# Notes on an Antibody Fv Against a Phage Protein

The target is a phage protein, and the chain shown may be one domain of it.

Target sequence: MGLLPARTAVLNYMSTVDEADTQQVMLALKSQYGREKQFTEPLFLEHLMSLECNGYLEQTGYDLDELGNLRIRYKITEDGQSAVEKYVVKEFRH

Starting binder, an antibody Fv with heavy and light chains: VH: EVQLQQSGAELARPGASVKLSCKASGYTFTKRHIQWVKQRPGQGLEWIGAISQRNGLARYIQNFKGKATLTADKSSSTAYMQLSSLASEDSAVYYCARLGPGSILITLAYWGQGTSVTVSS VL: DIVMTQSPASLSMAIGEKVTIRCITSTDVENAVNWYQQKPGEPPKLLISEASKLAPGVPSRFSSSGYGTDFVFTIENMLSEDVADYYCLQTFFLPLTFGGGTKLEIK

Predicted starting complex, target first:
Amino acid sequence: MGLLPARTAVLNYMSTVDEADTQQVMLALKSQYGREKQFTEPLFLEHLMSLECNGYLEQTGYDLDELGNLRIRYKITEDGQSAVEKYVVKEFRH
Amino acid sequence: EVQLQQSGAELARPGASVKLSCKASGYTFTKRHIQWVKQRPGQGLEWIGAISQRNGLARYIQNFKGKATLTADKSSSTAYMQLSSLASEDSAVYYCARLGPGSILITLAYWGQGTSVTVSS
Amino acid sequence: DIVMTQSPASLSMAIGEKVTIRCITSTDVENAVNWYQQKPGEPPKLLISEASKLAPGVPSRFSSSGYGTDFVFTIENMLSEDVADYYCLQTFFLPLTFGGGTKLEIK
């Protein structure tokens, strides 16, 4: 019944893809988290920035979307992958 | 053992620049970002920003953009902070710190001993 | 920026008494609060992370609890070696922000 904390779910998703931006992460988590009050683009950007600051993600590039908004891409680091294996795998699979 | 060894005290005139160093040992330097924190005499702690040693990208709190420049040298496992256009409010102890292991959330677990900067007015 | 309102600003306690320090955050930070001890001339030392997780080597007389916006730090049975400044830190949002500190002294 319980959902992972949103920031943890973001990191877990990032472990399954080569890279992603905020919109791709939100799209992937929408079915599980889309009804949550905190399912907003500003907060998901905060999740990604904080995970990057913690060394679990790294920024891989940026571009502009069709509307001219900045789009930043991230990928998981080795330390981020280890964190997923330690904290998510046990709760998620066992 | 994780250790962060900071450079010695600095005495500077207004308008000058200083470059502080933070030499890391006991871990793979590029795995964890170095954070920087300011503490003015008799006052609390203020986070300045962080640098990724993997790609050299730095993040700063707004108040320190243009004031602080964070860099890192992988070959010497040393992070640097340059403070420019020094003024009296820049007199403080500056700490480097590193993130702790095993948490999804940021933790400042390992700290250098601090470098005192005094700007004579 | 997230404001951390730490209280009290100073506290005098006798050896053996219970110390209580509080931090109130301006917005929900979940359990992303750390507590630090700082003695004169020394860097801050991490005591507690994630609101309640005791750092390695820290005595069990130190504890903390909280979630969201209201956090409490406790020292059971104060010792003379506990004289220091104490700070909370929220780590949910960038920039990281510290509480104003609590100076703990012996009565």

The structures are computed, and each effect on binding is likewise a computational call, read from how a structure prediction model scored the interface; nothing here is measured, and whether any of these designs really binds is unknown. Residues are numbered sequentially along each chain.

## CDR-H1 and CDR-H2: facing the acidic residues

The first mutation is heavy-chain K31H, in CDR-H1. In the starting parent, K31 lies against the target's D79, an acidic residue in a helix. Histidine replaces lysine's long, flexible, charged chain with a shorter aromatic ring.

Carrying K31H, the binder is predicted to form a stronger interaction with the target than the parent does, so this mutant becomes the new parent. H31 still rests against D79, so the local contact alone does not account for the gain. Next door, heavy-chain R32 adds a hydrogen bond to the side chain of the target's N54, which may contribute, while the backbone of heavy-chain L105 loses its own bond to N54.

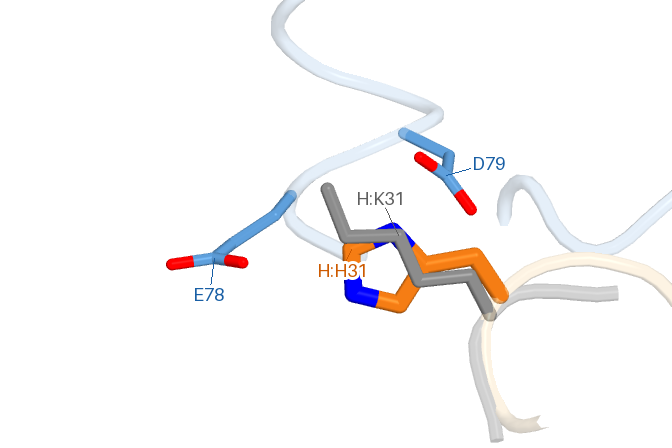
Close-up of heavy-chain K31H, with the old side chain in gray, the new one in orange and the target's E78 and D79 in blue. Throughout, dashed lines are the polar contacts of just the one model drawn; the description keeps to bonds found in a majority of the models.

The next mutation is heavy-chain S52R, in CDR-H2. S52 is small and makes only slight contact with the target's E52. Arginine brings length and a positive charge to a spot facing an acidic residue.

Introduced into this binder, S52R is predicted to be a severe setback, and the parent stays as it was. Yet R52 does pack against the target's E52 and forms a salt bridge with it. Nearby, heavy-chain R54 trades its salt bridge with the target's D79 for one with E58. These contacts do not explain the loss; one possibility is that the larger side chain crowds the interface.

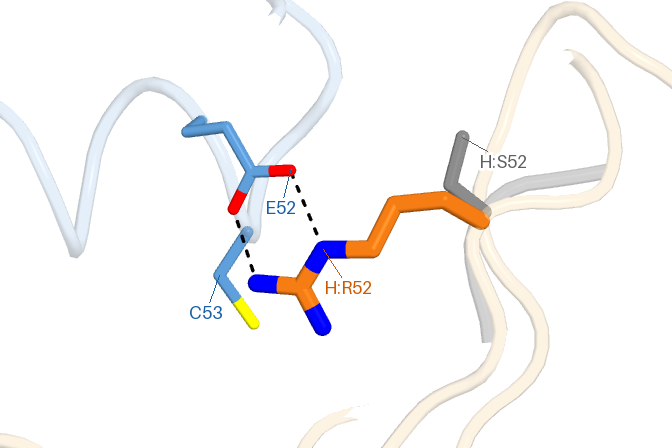
Close-up of heavy-chain S52R with the target's E52 and C53.

## The CDR-H3 tip and its CDR-H1 neighbor

Heavy-chain L105A trims a side chain in CDR-H3. L105 sits near the target's R7 and N54 but touches them only lightly. Alanine keeps the nonpolar character and removes most of the bulk.

Our model suggests that L105A badly hinders recognition of the target, and the parent is kept. A105 has no reliably placed contact in the predicted complex. The likely reason is lost bulk: alanine is too small to fill the space that leucine occupies.

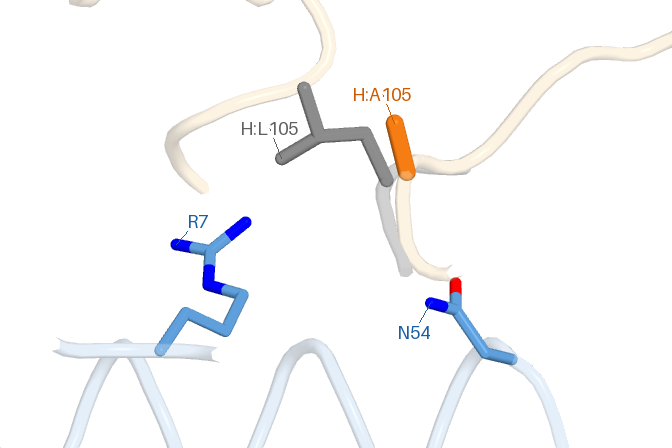
Close-up of heavy-chain L105A with the target's R7 and N54.

Heavy-chain R32Q returns to CDR-H1. The side chain of R32 hydrogen-bonds to both the backbone and the side chain of the target's N54. Glutamine can also hydrogen-bond, but it is shorter and carries no charge.

For the R32Q variant, the predicted binding affinity declines, so R32 remains in the parent. Q32 holds no steady contact with the target. The backbone of heavy-chain S103 also loses its bond to N54, and R54 shifts its salt bridge from D79 to E58. Glutamine's shorter reach probably leaves N54 without its partner.

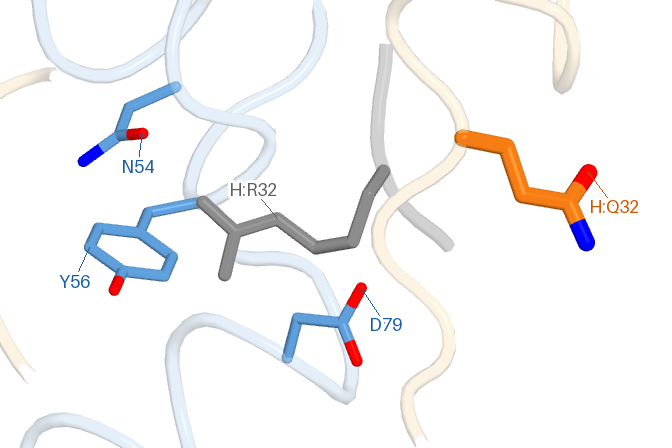
Close-up of heavy-chain R32Q with the target's N54, Y56 and D79.

Heavy-chain L105F revisits the position by the target's R7 and N54, where L105 makes only light contact. Phenylalanine is larger than leucine and aromatic.

Introducing L105F into the binder raises its predicted affinity for the target, and this mutant becomes the parent, now carrying K31H and L105F. F105 packs against R7, and the backbone of light-chain F92 gains a hydrogen bond to the target's S50. Some bonds are given up: R32 loses the one to the side chain of N54, and heavy-chain H33 loses the one to the backbone of C53. A flat aromatic ring can lie well against an arginine side chain, which probably outweighs those losses.

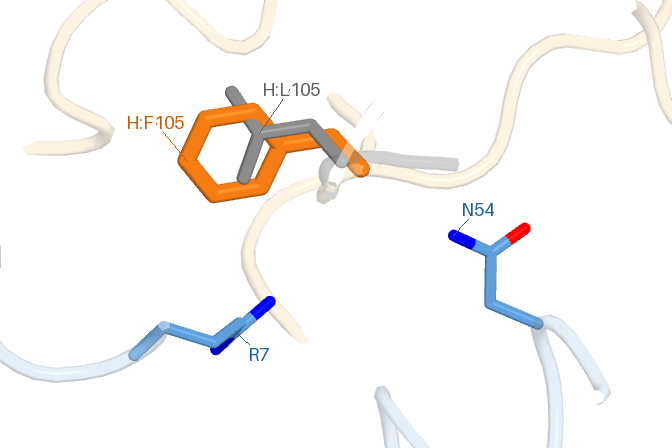
Close-up of heavy-chain L105F with the target's R7 and N54.

Heavy-chain I104Q changes the neighboring residue. I104 packs among the target's R7, T8, L11, L51 and Y56, and its backbone bonds to N54. Glutamine is similar in length but polar.

Carrying I104Q, the binder is predicted to form a far weaker interaction than the parent does, and I104 is kept. Q104 retains the backbone bond to N54 and the contact with R7, and it gains a hydrogen bond to T8. What disappears is the packing on L11, L51 and Y56. A polar side chain is probably costly to bury among leucines, and one new hydrogen bond does not make up for it.

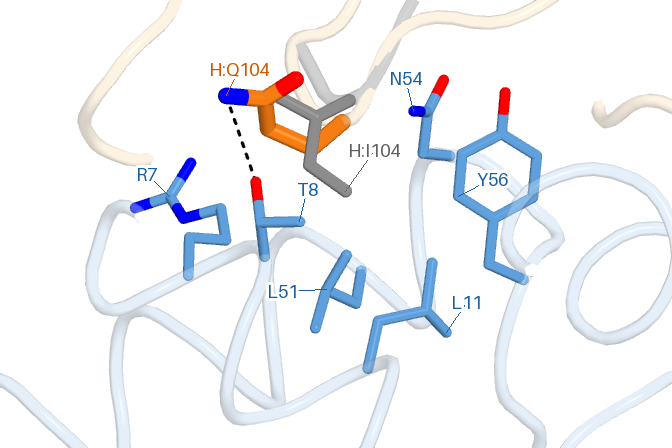
Close-up of heavy-chain I104Q with the target's R7, T8, L11, L51, N54 and Y56.

## The CDR-H2 flank and CDR-L3

Heavy-chain L57I is a subtle change in CDR-H2. L57 packs against the target's Q59, in a strand. Isoleucine has the same atoms in a different branching pattern.

Introduced into this binder, L57I is predicted to be a neutral change for binding, and the parent stays the same. I57 keeps the contact with Q59, so the shape of this nonpolar side chain seems to matter little here.

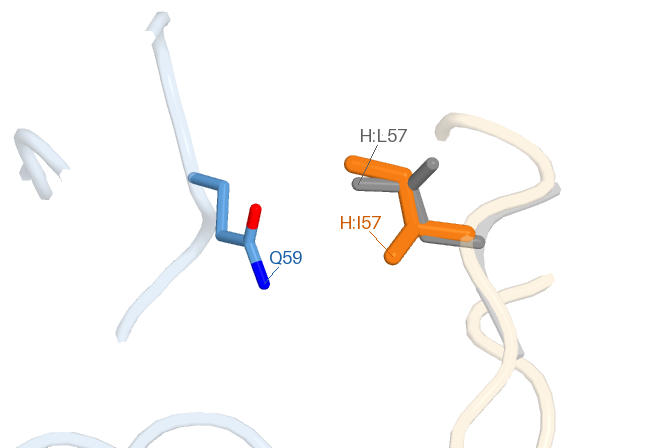
Close-up of heavy-chain L57I with the target's Q59.

Light-chain F93Y moves to CDR-L3. F93 packs on the target's L43 and E46, both in a helix. Tyrosine keeps the aromatic ring and adds a hydroxyl group.

Our model suggests that F93Y does not affect recognition of the target, so F93 remains in the parent. Y93 packs on the same two residues. The ring probably does most of the work, with the hydroxyl finding no new partner.

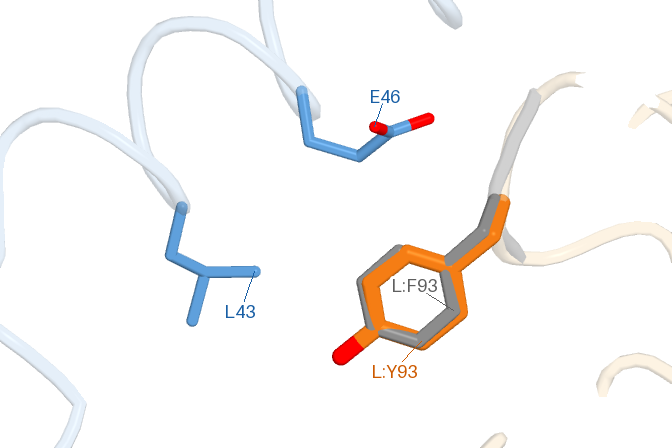
Close-up of light-chain F93Y with the target's L43 and E46.

## CDR-H2 and CDR-H3 together

The next mutant combines heavy-chain N55D, in CDR-H2, with heavy-chain F105P, in CDR-H3. N55 touches the target's E58 and Q59 only lightly, while F105 packs on R7. Aspartate adds a negative charge near an acidic residue; proline removes the aromatic ring and stiffens the backbone.

For the N55D and F105P variant, the predicted binding affinity declines sharply, and neither mutation is carried forward. Neither new side chain has a reliably placed contact. Losing the ring on R7 is a plausible cause, but the two mutations arrive together, so the harm cannot be assigned to either one.

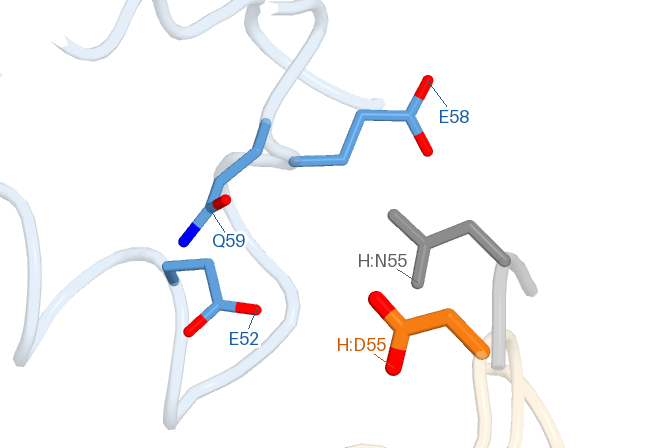
Close-up of heavy-chain N55D with the target's E52, E58 and Q59.

Another pair follows, both in CDR-H3: heavy-chain L99S and heavy-chain G102D. L99 packs on the target's N54, a polar residue. G102 has no side chain to offer, but its backbone bonds to Y87, next to the target's K86.

Introducing L99S and G102D into the binder raises its predicted affinity for the target, and both join K31H and L105F in the parent. S99 now hydrogen-bonds to N54, and D102 forms a salt bridge with K86 while its backbone keeps the bond to Y87. In CDR-H1, H31 gains a hydrogen bond to D79 and H33 gains one to E52. The likely theme is better matching of polar and charged partners, though the pair shares the credit.

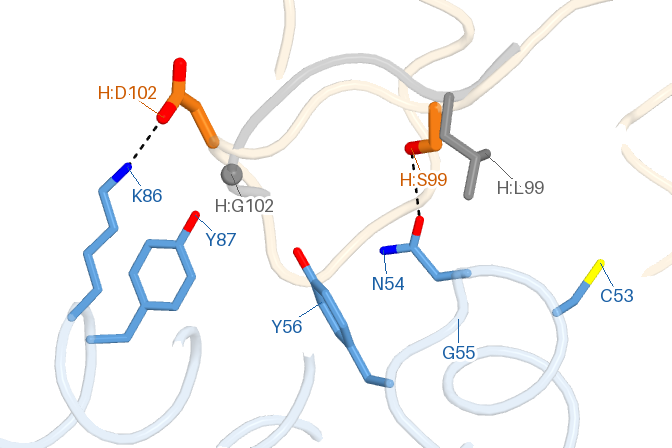
Close-up of heavy-chain G102D and L99S with the target's C53, N54, G55, Y56, K86 and Y87.

## CDR-H1 and CDR-H3 around N54

Heavy-chain H33S shortens a CDR-H1 side chain. H33 hydrogen-bonds to the backbone and side chain of the target's E52, and packs on E52 and C53. Serine is much smaller but still polar.

Carrying H33S, the binder is predicted to form an interaction that matches the parent's, and H33 is kept. S33 bonds to the backbone of C53 instead. Heavy-chain S52 picks up a hydrogen bond to E52, and L57 packs on it, so neighbors probably compensate for the lost histidine contacts.

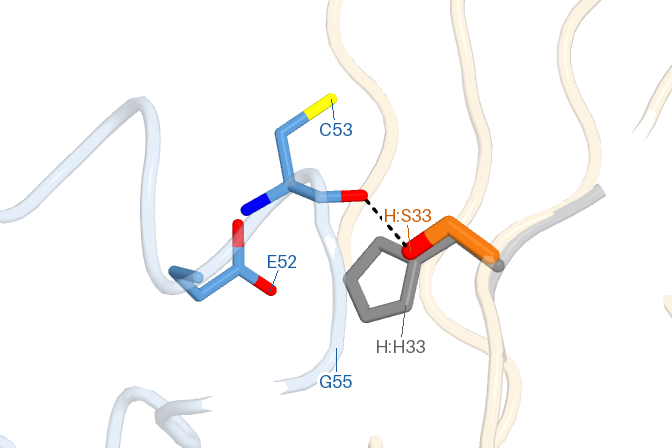
Close-up of heavy-chain H33S with the target's E52, C53 and G55.

Heavy-chain S99D tests the CDR-H3 position that now bonds to the target's N54. Aspartate is only a little larger than serine, but it is negatively charged.

Introduced into this binder, S99D is predicted to be a setback, and S99 stays in the parent. D99 only grazes N54 and Y56, and the hydrogen bond is gone. R32 loses a salt bridge with D79, and H33 loses its bond to the side chain of E52. The probable problem is a charge placed beside two neutral residues that cannot balance it.

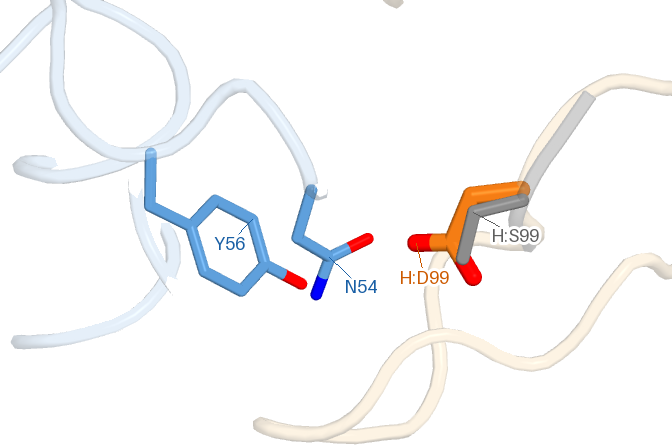
Close-up of heavy-chain S99D with the target's N54 and Y56.

Heavy-chain I104G removes a side chain altogether. In the current parent, I104 packs on the target's L11, L51 and Y56, with its backbone bonded to N54.

Our model suggests that I104G severely hinders recognition of the target, so I104 is retained. G104 makes only passing contact with L51, N54 and Y56, and the backbone bond to N54 is lost. The salt bridge between D102 and the target's K86 disappears as well. An unfilled nonpolar pocket is the likely cause.

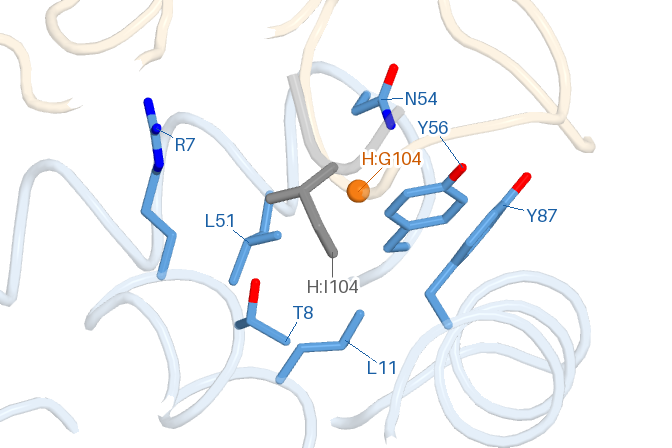
Close-up of heavy-chain I104G with the target's R7, T8, L11, L51, N54, Y56 and Y87.

Heavy-chain H33T places another small polar residue where H33 bonds to E52 and packs on E52 and C53. Threonine resembles serine with an added methyl group.

For the H33T variant, the predicted binding affinity holds steady, and the parent is unchanged. T33 bonds to the backbone of C53 and packs on that residue. S52 and L57 again take up contacts with E52, although R54 no longer packs on T77. As with serine, neighboring contacts probably cover the loss.

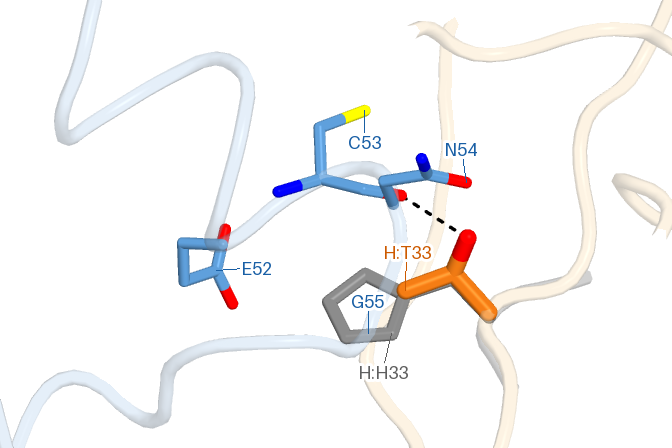
Close-up of heavy-chain H33T with the target's E52, C53, N54 and G55.

## The CDR-H2 flank and the CDR-H3 core

Heavy-chain L57H puts a polar aromatic ring where L57 packs on the target's Q59.

Introducing L57H into the binder keeps its predicted affinity for the target, and L57 stays in the parent. H57 touches Q59 only lightly, which suggests that this contact contributes little.

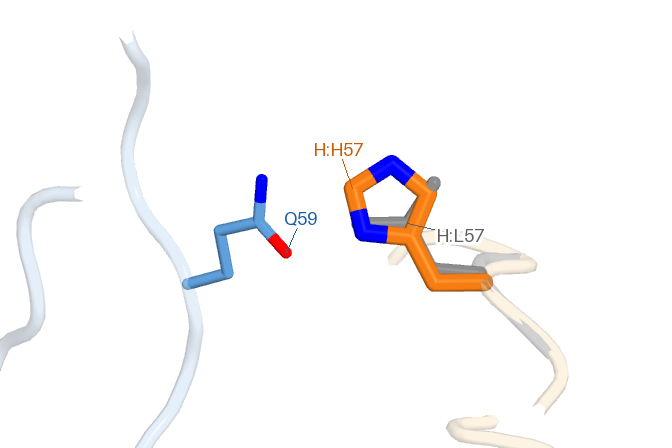
Close-up of heavy-chain L57H with the target's Q59.

Heavy-chain I106K changes a CDR-H3 residue that packs on the target's C53 and N54. Lysine exchanges a compact nonpolar side chain for a long, positively charged one.

Carrying I106K, the binder is predicted to form a far weaker interaction than the parent does, and I106 is kept. K106 has no contact that the predicted structure places with confidence. Burying a charge where a nonpolar side chain sat is the likely penalty.

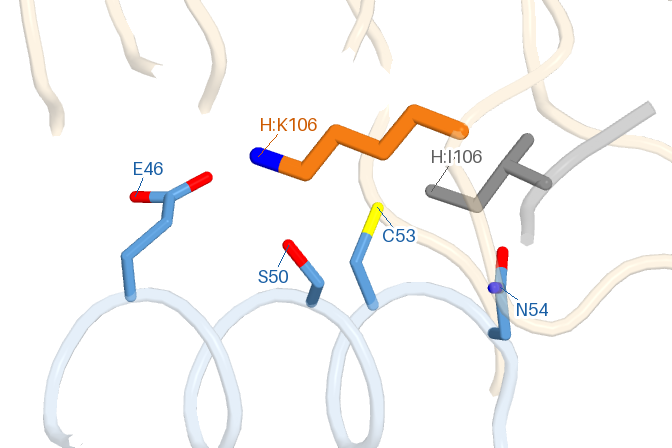
Close-up of heavy-chain I106K with the target's E46, S50, C53 and N54.

Heavy-chain I104V makes a smaller change at the residue that packs on L11, L51 and Y56. Valine is one carbon shorter than isoleucine, but remains branched and nonpolar.

Introduced into this binder, I104V is predicted to be a neutral change for binding, and the parent keeps I104. V104 packs on R7 and Y87 instead, and its backbone still bonds to N54. Retaining a nonpolar side chain of nearly the same size is probably enough.

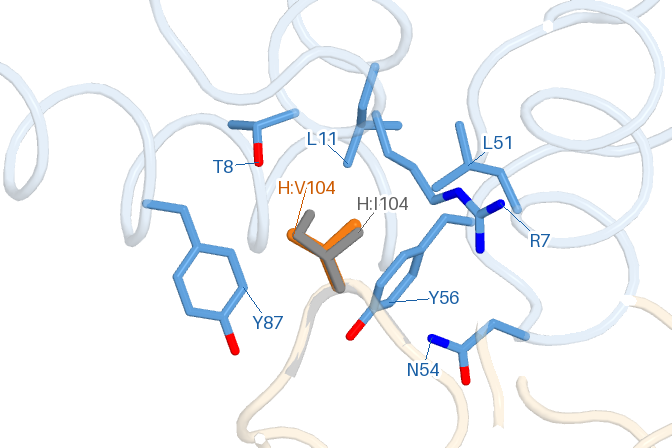
Close-up of heavy-chain I104V with the target's R7, T8, L11, L51, N54, Y56 and Y87.

Heavy-chain L57V shortens the side chain that packs on the target's Q59, while keeping it nonpolar.

Our model suggests that L57V does not affect recognition of the target, and L57 remains. V57 has no steady contact with the target, and the side chain of heavy-chain N55 loses its bond to the backbone of Q59. That the prediction holds anyway suggests this edge carries little of the binding.

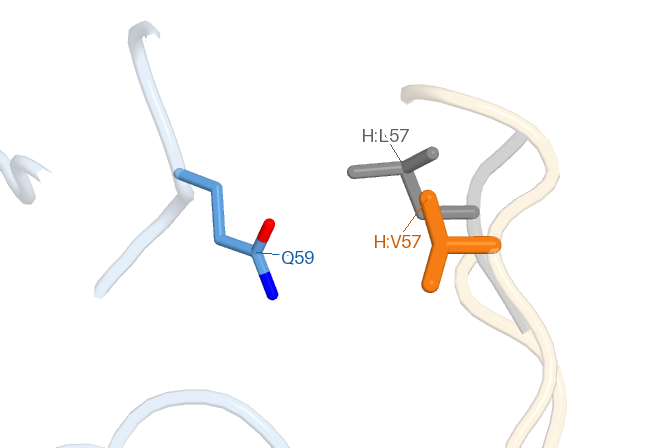
Close-up of heavy-chain L57V with the target's Q59.

## The final design

The overall best design carries four heavy-chain mutations: K31H, L105F, L99S and G102D. Its predicted binding is far better than that of the starting design.

Final binder: VH: EVQLQQSGAELARPGASVKLSCKASGYTFTHRHIQWVKQRPGQGLEWIGAISQRNGLARYIQNFKGKATLTADKSSSTAYMQLSSLASEDSAVYYCARSGPDSIFITLAYWGQGTSVTVSS VL: DIVMTQSPASLSMAIGEKVTIRCITSTDVENAVNWYQQKPGEPPKLLISEASKLAPGVPSRFSSSGYGTDFVFTIENMLSEDVADYYCLQTFFLPLTFGGGTKLEIK

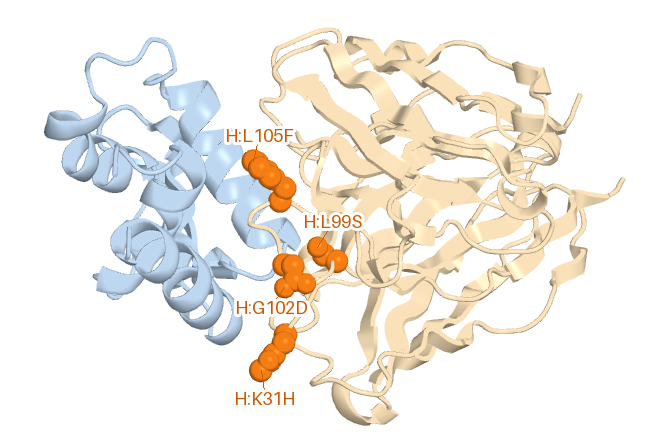
The whole final complex, with the target in pale blue, the binder in pale orange and the side chains that differ from the start as orange spheres.

## What this target wants from a binder

The predictions favor a CDR-H3 with a nonpolar core. Heavy-chain position 104 needs a branched, nonpolar side chain for the pocket around the target's L11, L51 and Y56: isoleucine and valine serve equally, while glutamine and glycine cost a great deal. Position 106 favors isoleucine over lysine. Position 105 rewards size, with phenylalanine ahead of leucine and leucine well ahead of alanine. Proline there also belongs to a poor mutant, but one that carries N55D too.

Around this core, polar matching appears to help. Serine at 99 and aspartate at 102 improve the prediction together, facing N54 and K86, but their separate shares are unknown. Aspartate at 99 is worse than serine. In CDR-H1, arginine at 32 is favored over glutamine for reaching N54, and histidine at 31 is favored over lysine beside D79.

Other positions are forgiving. Heavy-chain 33 accepts histidine, serine or threonine; heavy-chain 57 accepts leucine, isoleucine, valine or histidine; and light-chain 93 accepts phenylalanine or tyrosine against L43 and E46.

The predictions advise against polar or missing side chains in the nonpolar pocket, and against a charge without a partner. They also warn that a new salt bridge is no guarantee: arginine at heavy-chain 52 gains one with the target's E52, and the predicted binding still falls sharply.